Researcher: The target is a putative pterin-4-alpha-carbinolamine dehydratase: MAQLLGDAEIEAQASKLSGWTRQGFKLETTRKFKDFVEAIAFVNKLVEPAESAGHHPDIEVSYNKVKITLTTHDAGGLTQKDFDLATEISQIN

The starting antibody Fv, numbered sequentially along each chain, is: VH: QVQLVQSGAEVKKPGSSVKVSCKASGYNFKYSVISWVRQAPGQGLEYLGYIYVLSGYTNYNEKFKGRVTITADKSTSTAYMELSSLRSEDTAVYYCARIYDDDESPHGIDVWGQGTMVTVSS VL: DVVMTQSPLSLPVTLGQPASISCRSSQSLLFSDGYNYLNWFQQRPGQSPRRLIYKASNRASGVPDRFSGSGSGTDFTLKISRVEAEDVGVYYCMQDFGSIATFGQGTKLEIK

A model of the two together, with the target as the first chain:
């Protein structure tokens, strides 16, 4: 069973994770693209790491903006799975 | 087929350290969680701790905190367990085991390595 | 630590007869997702452990259907409906509810 991270550990890992913000029990980031085509192309690049990790973000596309939200629903908050996938997503252009 | 293959048996003197390797194949190692469990001769199983391979995040059984270090090398698909300040009671078979942790069906330990005998004697 | 207690520790069984192993935890293993985080492993003589049951009642892939798990909260049971010669070995329950997994003492199953 995945274990909830404590606030100190969340802060430590979040400080190393550029472009993501903690929103309560979730991690969020928003990327902006030139147009809708580029936004959707980025979303398609999220499929492989999410499927490989067995952990899936919430994804919201608003024209040229993509909002990505990570949480571990079964644990009711943030676990190492969330930070691991956020790190992987941060490396996708 | 998912496999975990461990390094060979070791004989160590008290006060030294041992580092056991665990090479994974048949799945994407970098997204895995690898745990370590030991079994003293004729005795039951004792959990040492685990590592999230991608980040290197570890959690250790408090009994072994300060003596055990678990690491992973993504480039070689290999996890390691190092136990320091060895004593005769550390004589055991050491196993690595994969923790399968998927959002839809988290299952826990599903695959074990073959074990590595570590003998601590003067 | 969550303490896991198995009984019996030694279980001689006649070939073809049923076997039952009890596992009790010092705290509930039932999480808010509705699952019990209790596993059963088999260790045949000279071999590494293999998974039999996960989440209290789910049979792992390749495990014969004569093995079944049941129970909830703090009391769990592994049953073998008809013991075969290859079932000789030690059976362990393990909790993975807490931050560090813990095992029962083991139950040695023997053919008498």
């Amino acid at each position: 069973m995945a274990q909830l991270l404590g606030d100190a550990e969340i802060e430590a890992q979040a400080s190393k994770l550029s472009g993501w913000t903690r929103q309560g029990f979730k991690l969020e980031t928003t990327r902006k693209f030139k147009d809708f085509v580029e936004a959707i192309a980025f979303v398609n690049k999220l499929v492989e790491p999410a499927e490989s990790a067995g952990h899936h973000p919430d994804i919201e596309v608003s024209y040229n903006k993509v909002k990505i939200t990570l949480t571990t629903h079964d644990a009711g908050g943030l676990t190492q799975k969330d930070f691991d996938l956020a790190t992987e997503i941060s490396q996708i252009n | 087929q998912v496999q975990l293959v461990q390094s060979g048996a070791e004989v160590k003197k008290p006060g030294s350290s041992v580092k056991v390797s665990c090479k994974a194949s048949g799945y994407n190692f970098k997204y895995s969680v690898i745990s370590w469990v030991r079994q003293a001769p004729g005795q039951g199983l004792e959990y040492l701790g685990y590592i999230y391979v991608l980040s290197g995040y570890t959690n250790y059984n408090e009994k072994f905190k300060g003596r055990v270090t678990i690491t992973a090398d993504k480039s070689t698909s290999t996890a390691y367990m190092e136990l320091s300040s060895l004593r005769s009671e550390d004589t055991a078979v050491y196993y690595c085991a994969r923790i399968y942790d998927d959002d839809e069906s988290p299952h826990g330990i599903d695959v074990w390595g073959q074990g590595t005998m570590v003998t601590v004697s003067s | 630590d969550v303490v896991m207690t198995q009984s019996p520790l030694s279980l001689p069984v006649t070939l073809g007869q049923p076997a039952s192993i009890s596992c009790r935890s010092s705290q509930s293993l039932l999480f808010s997702d509705g699952y019990n985080y209790l596993n059963w492993f088999q260790q045949r003589p000279g071999q590494s452990p293999r998974r039999l049951i996960y989440k209290a009642s789910n049979r792992a892939s390749g495990v014969p259907d004569r093995f079944s798990g049941s129970g909830s909260g703090t009391d769990f049971t592994l049953k073998i409906s008809r013991v075969e010669a290859e079932d000789v070995g030690v059976y362990y329950c393990m909790q993975d509810f807490g931050s560090i997994a813990t095992f029962g003492q083991g139950t040695k199953l023997e053919i008498k």

Modeller: Every structure and outcome here is a computed prediction, not a laboratory measurement.

Researcher: Light-chain Asp33 sits near the like-charged target Asp74. What would you anticipate from D33N?

Modeller: A predicted improvement, so this design becomes the reference, our best so far. Asn33 hydrogen-bonds to the backbone of target Asp74, and removing the charge probably relieves repulsion.

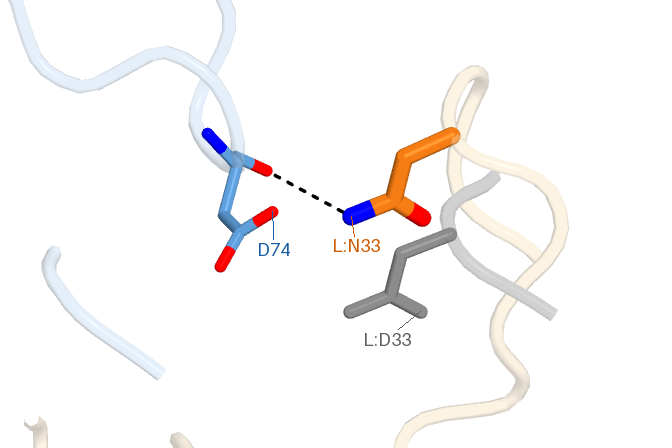
Light-chain D33N beside target Asp74, with the old side chain gray, the new one orange and target residues blue. Dashes in these pictures mark polar contacts in a single prediction; the text follows the consensus of the predictions, so the two can differ.

Researcher: Heavy-chain Tyr31 touches target Ser52 and Ala53 and hydrogen-bonds to Glu88; heavy-chain Leu54 touches target Asp84 and Glu88. True or false: Y31F+L54F loosens binding.

Modeller: False; predicted binding is far tighter, and both replacements join the reference. Phe31 loses the hydrogen bond but rests against target Ser52, Ala53, Asp84 and Glu88, while Phe54 additionally reaches target Thr87. The rings may cover these helices better, though this design cannot apportion credit.

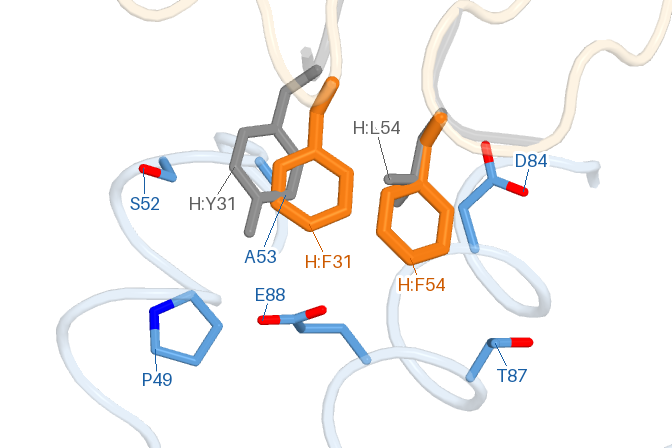
Heavy-chain Y31F+L54F with target Ser52, Ala53, Asp84, Thr87 and Glu88.

Researcher: Heavy-chain Glu104 has no lasting target contact. Does E104R weaken or strengthen the grip?

Modeller: It strengthens the predicted grip and is carried forward. Arg104 forms a salt bridge with target Glu51 and leans on His56, so a long, positive side chain seems to suit this spot.

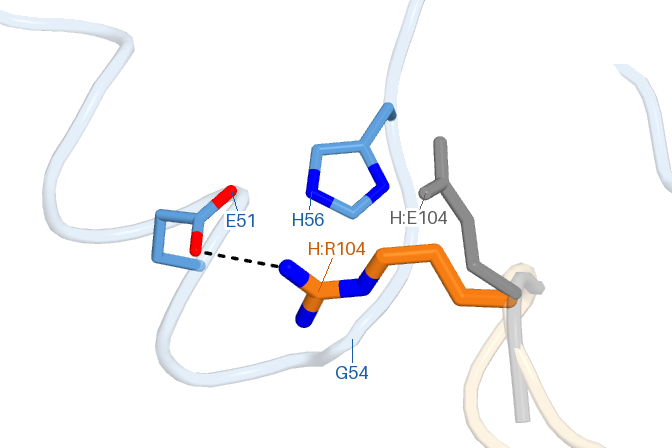
Heavy-chain E104R with target Glu51, Gly54 and His56.

Researcher: Heavy-chain Asp103 hydrogen-bonds to target Gly54, His55 and His56 and forms a salt bridge with Lys81. Assuming D103S, is binding predicted to drop?

Modeller: Yes, steeply, so the reference stands. Ser103 bonds only to target Gly54, probably lacking the reach and charge to hold the rest.

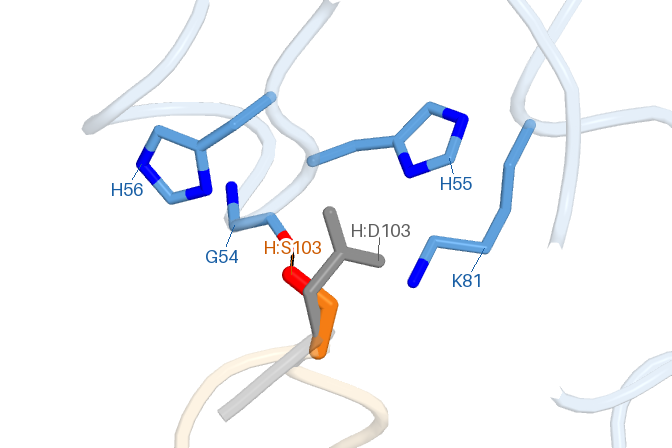
Heavy-chain D103S with target Gly54, His55, His56 and Lys81.

Researcher: Light-chain Asp96 shares a backbone hydrogen bond with target Met1. Does D96Y disrupt association?

Modeller: Yes, severely in the prediction. Tyr96 only grazes target Met1, which trades light-chain Phe31 and Tyr37 for heavy-chain Tyr47 and Ile99. The bulky ring may displace the target's N-terminus.

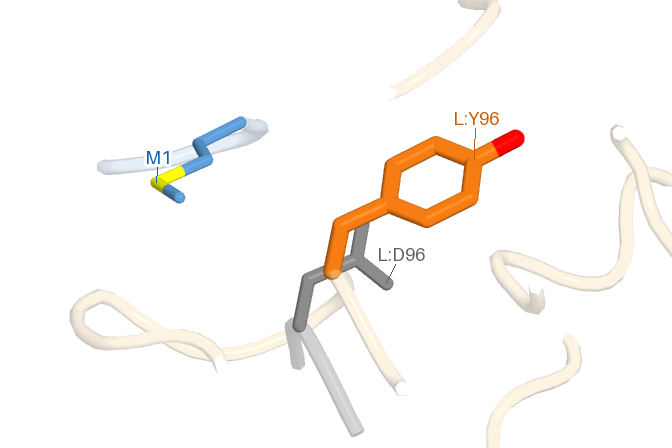
Light-chain D96Y with target Met1.

Researcher: Heavy-chain Asp102 lies against target Gly54. Tell me plainly whether D102L helps or harms.

Modeller: It harms predicted binding. Leu102 merely brushes target Gly54, Asp74 and Lys81, while heavy-chain Asp101 and Arg104 lose their salt bridges, suggesting that the replacement unsettles their shared loop, CDR-H3.

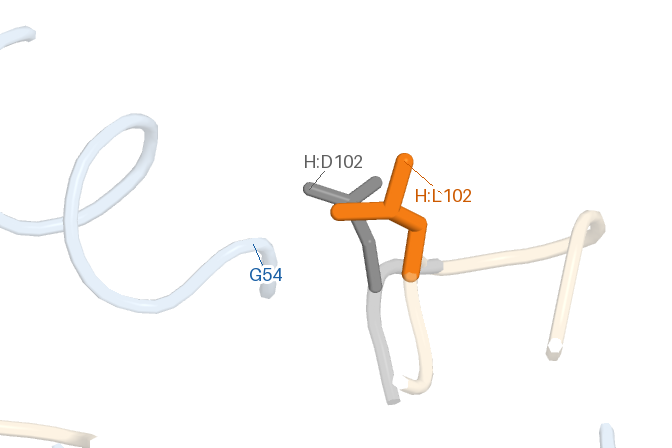
Heavy-chain D102L with target Gly54.

Researcher: Light-chain Phe31 contacts target Met1, Asp74 and Ala75. What would you expect from F31Y?

Modeller: Essentially no predicted change, so the reference keeps phenylalanine. Tyr31 retains target Met1 and Ala75 and hydrogen-bonds to the latter's backbone, perhaps offsetting the lost Asp74 contact.

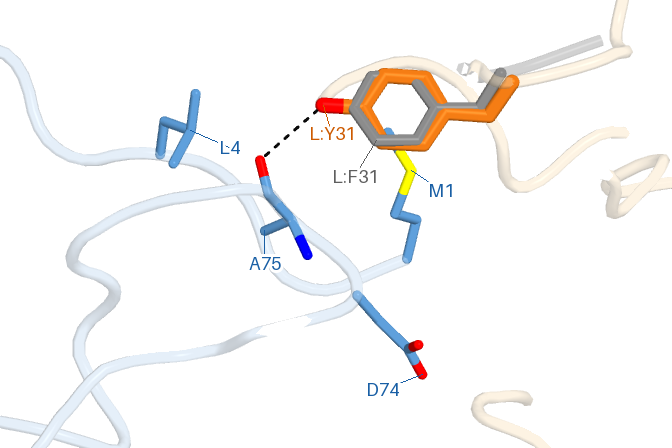
Light-chain F31Y with target Met1, Asp74 and Ala75.

Researcher: Heavy-chain Asn28 hydrogen-bonds to target Ser52, and heavy-chain Ser55 to target Gln80 and Asp84. True or false: N28H+S55K binds less tightly than the reference.

Modeller: True, far less tightly by prediction. No reliable binding arrangement emerges, so contacts cannot explain it. Lysine may be too long for serine's place, but either replacement could be responsible.

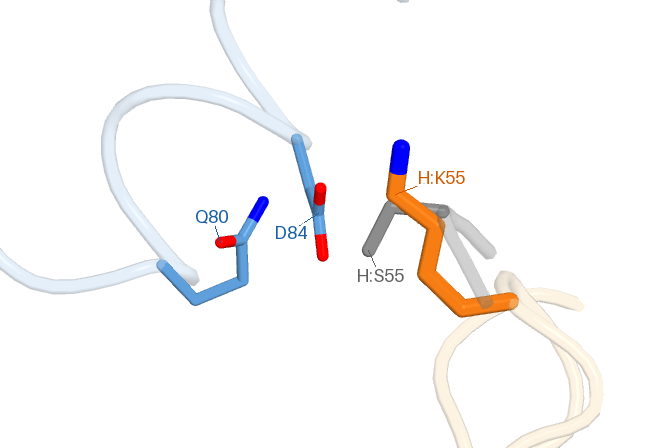
Heavy-chain S55K with target Gln80 and Asp84.

Researcher: Heavy-chain Arg104 engages target Glu51 and His56, and light-chain Phe31 meets target Met1, Asp74 and Ala75. Does R104L+F31R weaken or strengthen the hold?

Modeller: It weakens the modelled hold. Arg31 gains a salt bridge to target Asp74 and a bond to Ala2's backbone, but Leu104 finds no stable partner and light-chain Asn33 loses its hydrogen bond. The losses apparently outweigh the gains.

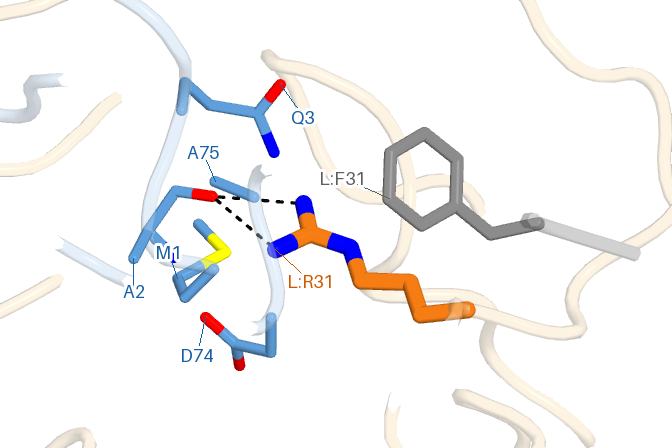
Light-chain F31R with target Met1, Ala2, Asp74 and Ala75.

Researcher: Heavy-chain Tyr52 touches target Gln80, and light-chain Asn33 bonds to target Asp74's backbone. With Y52H+N33D, is binding predicted to fall?

Modeller: Yes, sharply. His52 still touches target Gln80, while Asp33 again puts a negative charge beside target Asp74. Renewed repulsion probably contributes, given the D33N result, though histidine may add a cost.

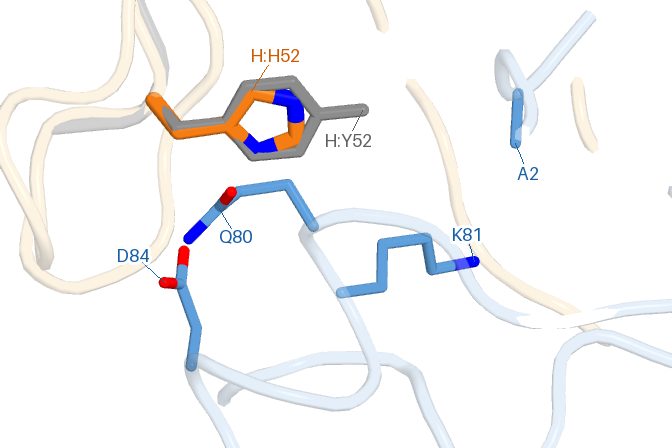
Heavy-chain Y52H with target Gln80, Lys81 and Asp84.

Researcher: Does heavy-chain R104G, at the arginine contacting target Glu51 and His56, disrupt association?

Modeller: Yes, predicted association suffers greatly. The antibody shifts, Gly104 only skims the target, and heavy-chain Asp103 lets go of target His55. Beyond removing the salt bridge, glycine may make the loop too flexible.

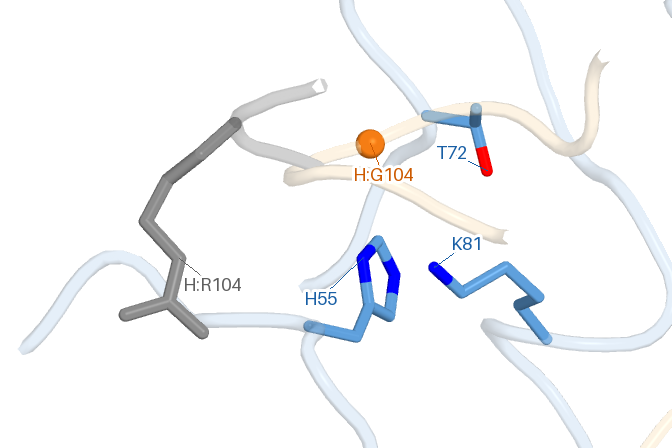
Heavy-chain R104G with target His55, Thr72 and Lys81, the old binder overlaid on the new pose.

Researcher: Heavy-chain Asp103 links the target's Gly54–His56 loop and Lys81. Does D103W help or harm?

Modeller: It does great harm to predicted binding. The antibody's placement is too uncertain to read contacts, but a large, neutral ring seems unlikely to reproduce aspartate's polar network.

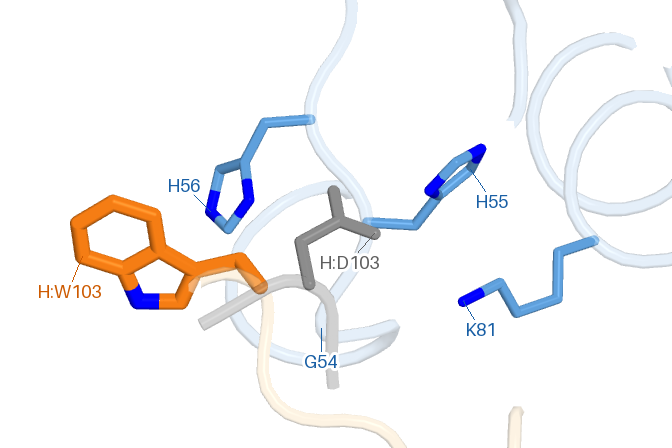
Heavy-chain D103W with target Gly54, His55, His56 and Lys81.

Researcher: Light-chain Phe97 makes a backbone hydrogen bond to target Gln3, while heavy-chain Arg104 meets target Glu51 and His56. What do you anticipate from R104G+F97L?

Modeller: A large predicted decline. Gly104 bonds backbone to backbone with target Gly54, Leu97 has no persistent contact, and heavy-chain Asp103 loses its bond to target His55. R104G alone is already very costly, so leucine's share is unclear.

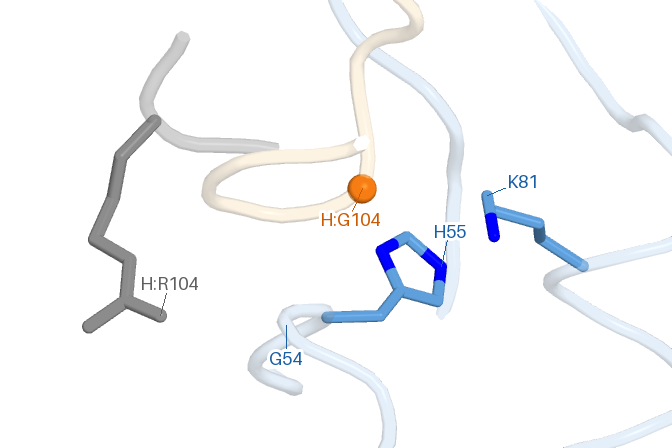
Heavy-chain R104G with target Gly54, His55 and Lys81, the old binder overlaid on the new pose.

Researcher: True or false: heavy-chain D102E, at the aspartate resting on target Gly54, loosens binding.

Modeller: True, and the predicted loss is large. There is no trustworthy arrangement to show why. Since glutamate keeps the charge and leucine also fares worse, aspartate's combination of shortness and polarity may matter.

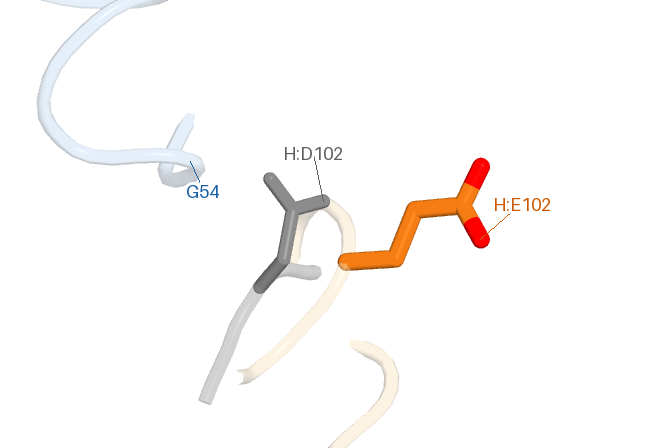
Heavy-chain D102E with target Gly54.

Researcher: Heavy-chain Phe31 covers target Ser52, Ala53, Asp84 and Glu88, and light-chain Phe97 bonds to target Gln3. Assuming F31Y+F97R, does predicted binding drop?

Modeller: Yes, greatly. Tyr31 hydrogen-bonds to target Glu88 but leaves Asp84. Arg97 keeps the backbone bond, yet neighbouring light-chain Asp96 and Ser99 lose target Met1 and Gln3, respectively. Both patches may be disturbed.

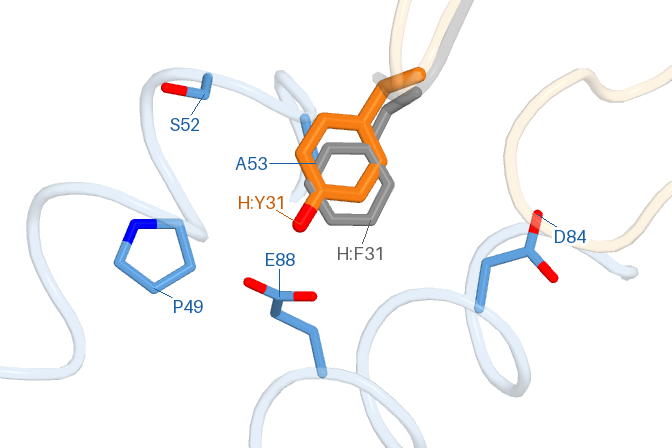
Heavy-chain F31Y with target Ser52, Ala53, Asp84 and Glu88.

Researcher: Heavy-chain Tyr52 meets target Gln80, and heavy-chain Asp103 holds the target's Gly54–His56 loop and Lys81. Does Y52D+D103P disrupt association?

Modeller: Yes, computed association is far poorer, with no dependable geometry. Proline lacks aspartate's charge and backbone NH, which could matter, but the replacements' effects cannot be separated.

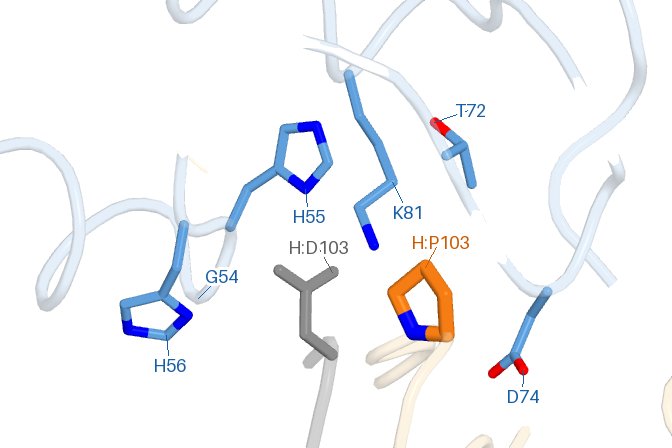
Heavy-chain D103P with target Gly54, His55, His56 and Lys81, the variant overlaid on the earlier design's pose.

Researcher: Take heavy-chain F31Y alone, at the ring against target Ser52, Ala53, Asp84 and Glu88. Plainly, does it help or harm?

Modeller: It harms predicted binding. Tyr31 keeps only target Ser52 and Ala53, and heavy-chain Asn28 loses its hydrogen bond. The hydroxyl probably keeps the ring from seating fully. This isolates a benefit of phenylalanine here, and suggests light-chain F97R adds to the larger loss when paired with it.

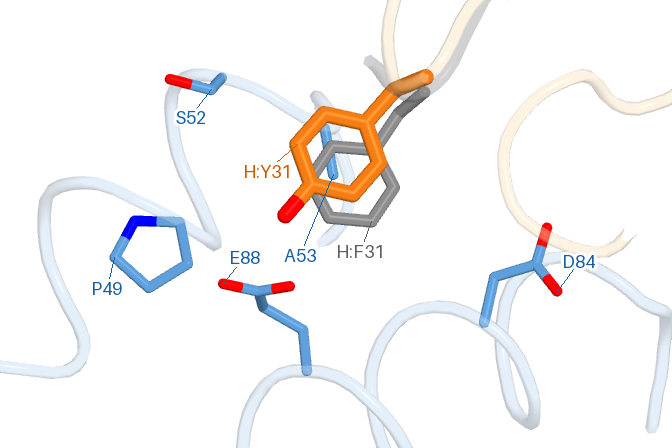
Heavy-chain F31Y with target Pro49, Ser52, Ala53, Asp84 and Glu88.

Researcher: Which design is best overall?

Modeller: The one carrying light-chain D33N and heavy-chain Y31F+L54F+E104R. It is predicted to bind far better than the start, with a confidently modelled interface: VH: QVQLVQSGAEVKKPGSSVKVSCKASGYNFKFSVISWVRQAPGQGLEYLGYIYVFSGYTNYNEKFKGRVTITADKSTSTAYMELSSLRSEDTAVYYCARIYDDDRSPHGIDVWGQGTMVTVSS VL: DVVMTQSPLSLPVTLGQPASISCRSSQSLLFSNGYNYLNWFQQRPGQSPRRLIYKASNRASGVPDRFSGSGSGTDFTLKISRVEAEDVGVYYCMQDFGSIATFGQGTKLEIK

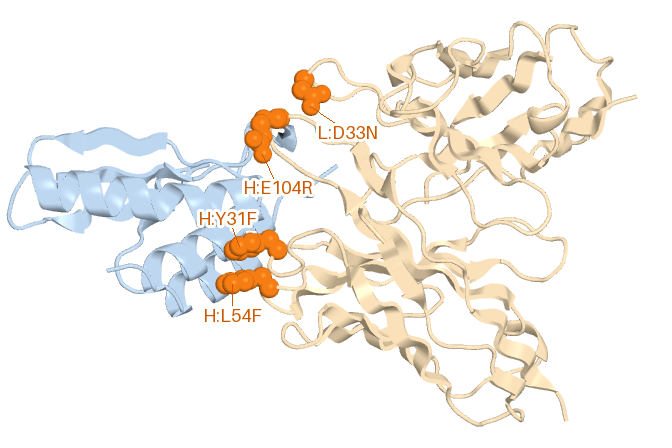
The whole final complex, target pale blue and binder pale orange, with side chains that differ from the start as orange spheres.

Researcher: What does this target want from a binder?

Modeller: The predictions favor a charged heavy-chain CDR-H3: Asp103 against the target's Gly54–His56 loop, Asp101 joining it at target Lys81, a short Asp102 between them, and Arg104 reaching target Glu51. Against the target's helices, they favor heavy-chain Phe31 together with Phe54, keeping Tyr52 and the hydrogen-bonding Asn28 and Ser55, although those last four are only varied in pairs.

On the light chain, they favor neutral Asn33 beside target Asp74, phenylalanine or tyrosine at 31, and keeping Asp96 and Phe97 along the target's N-terminus. They disfavor a negative charge at light-chain 33, a bulky ring at light-chain 96, tyrosine at heavy-chain 31, glycine at heavy-chain 104, and every replacement tried at heavy-chain 102 and 103.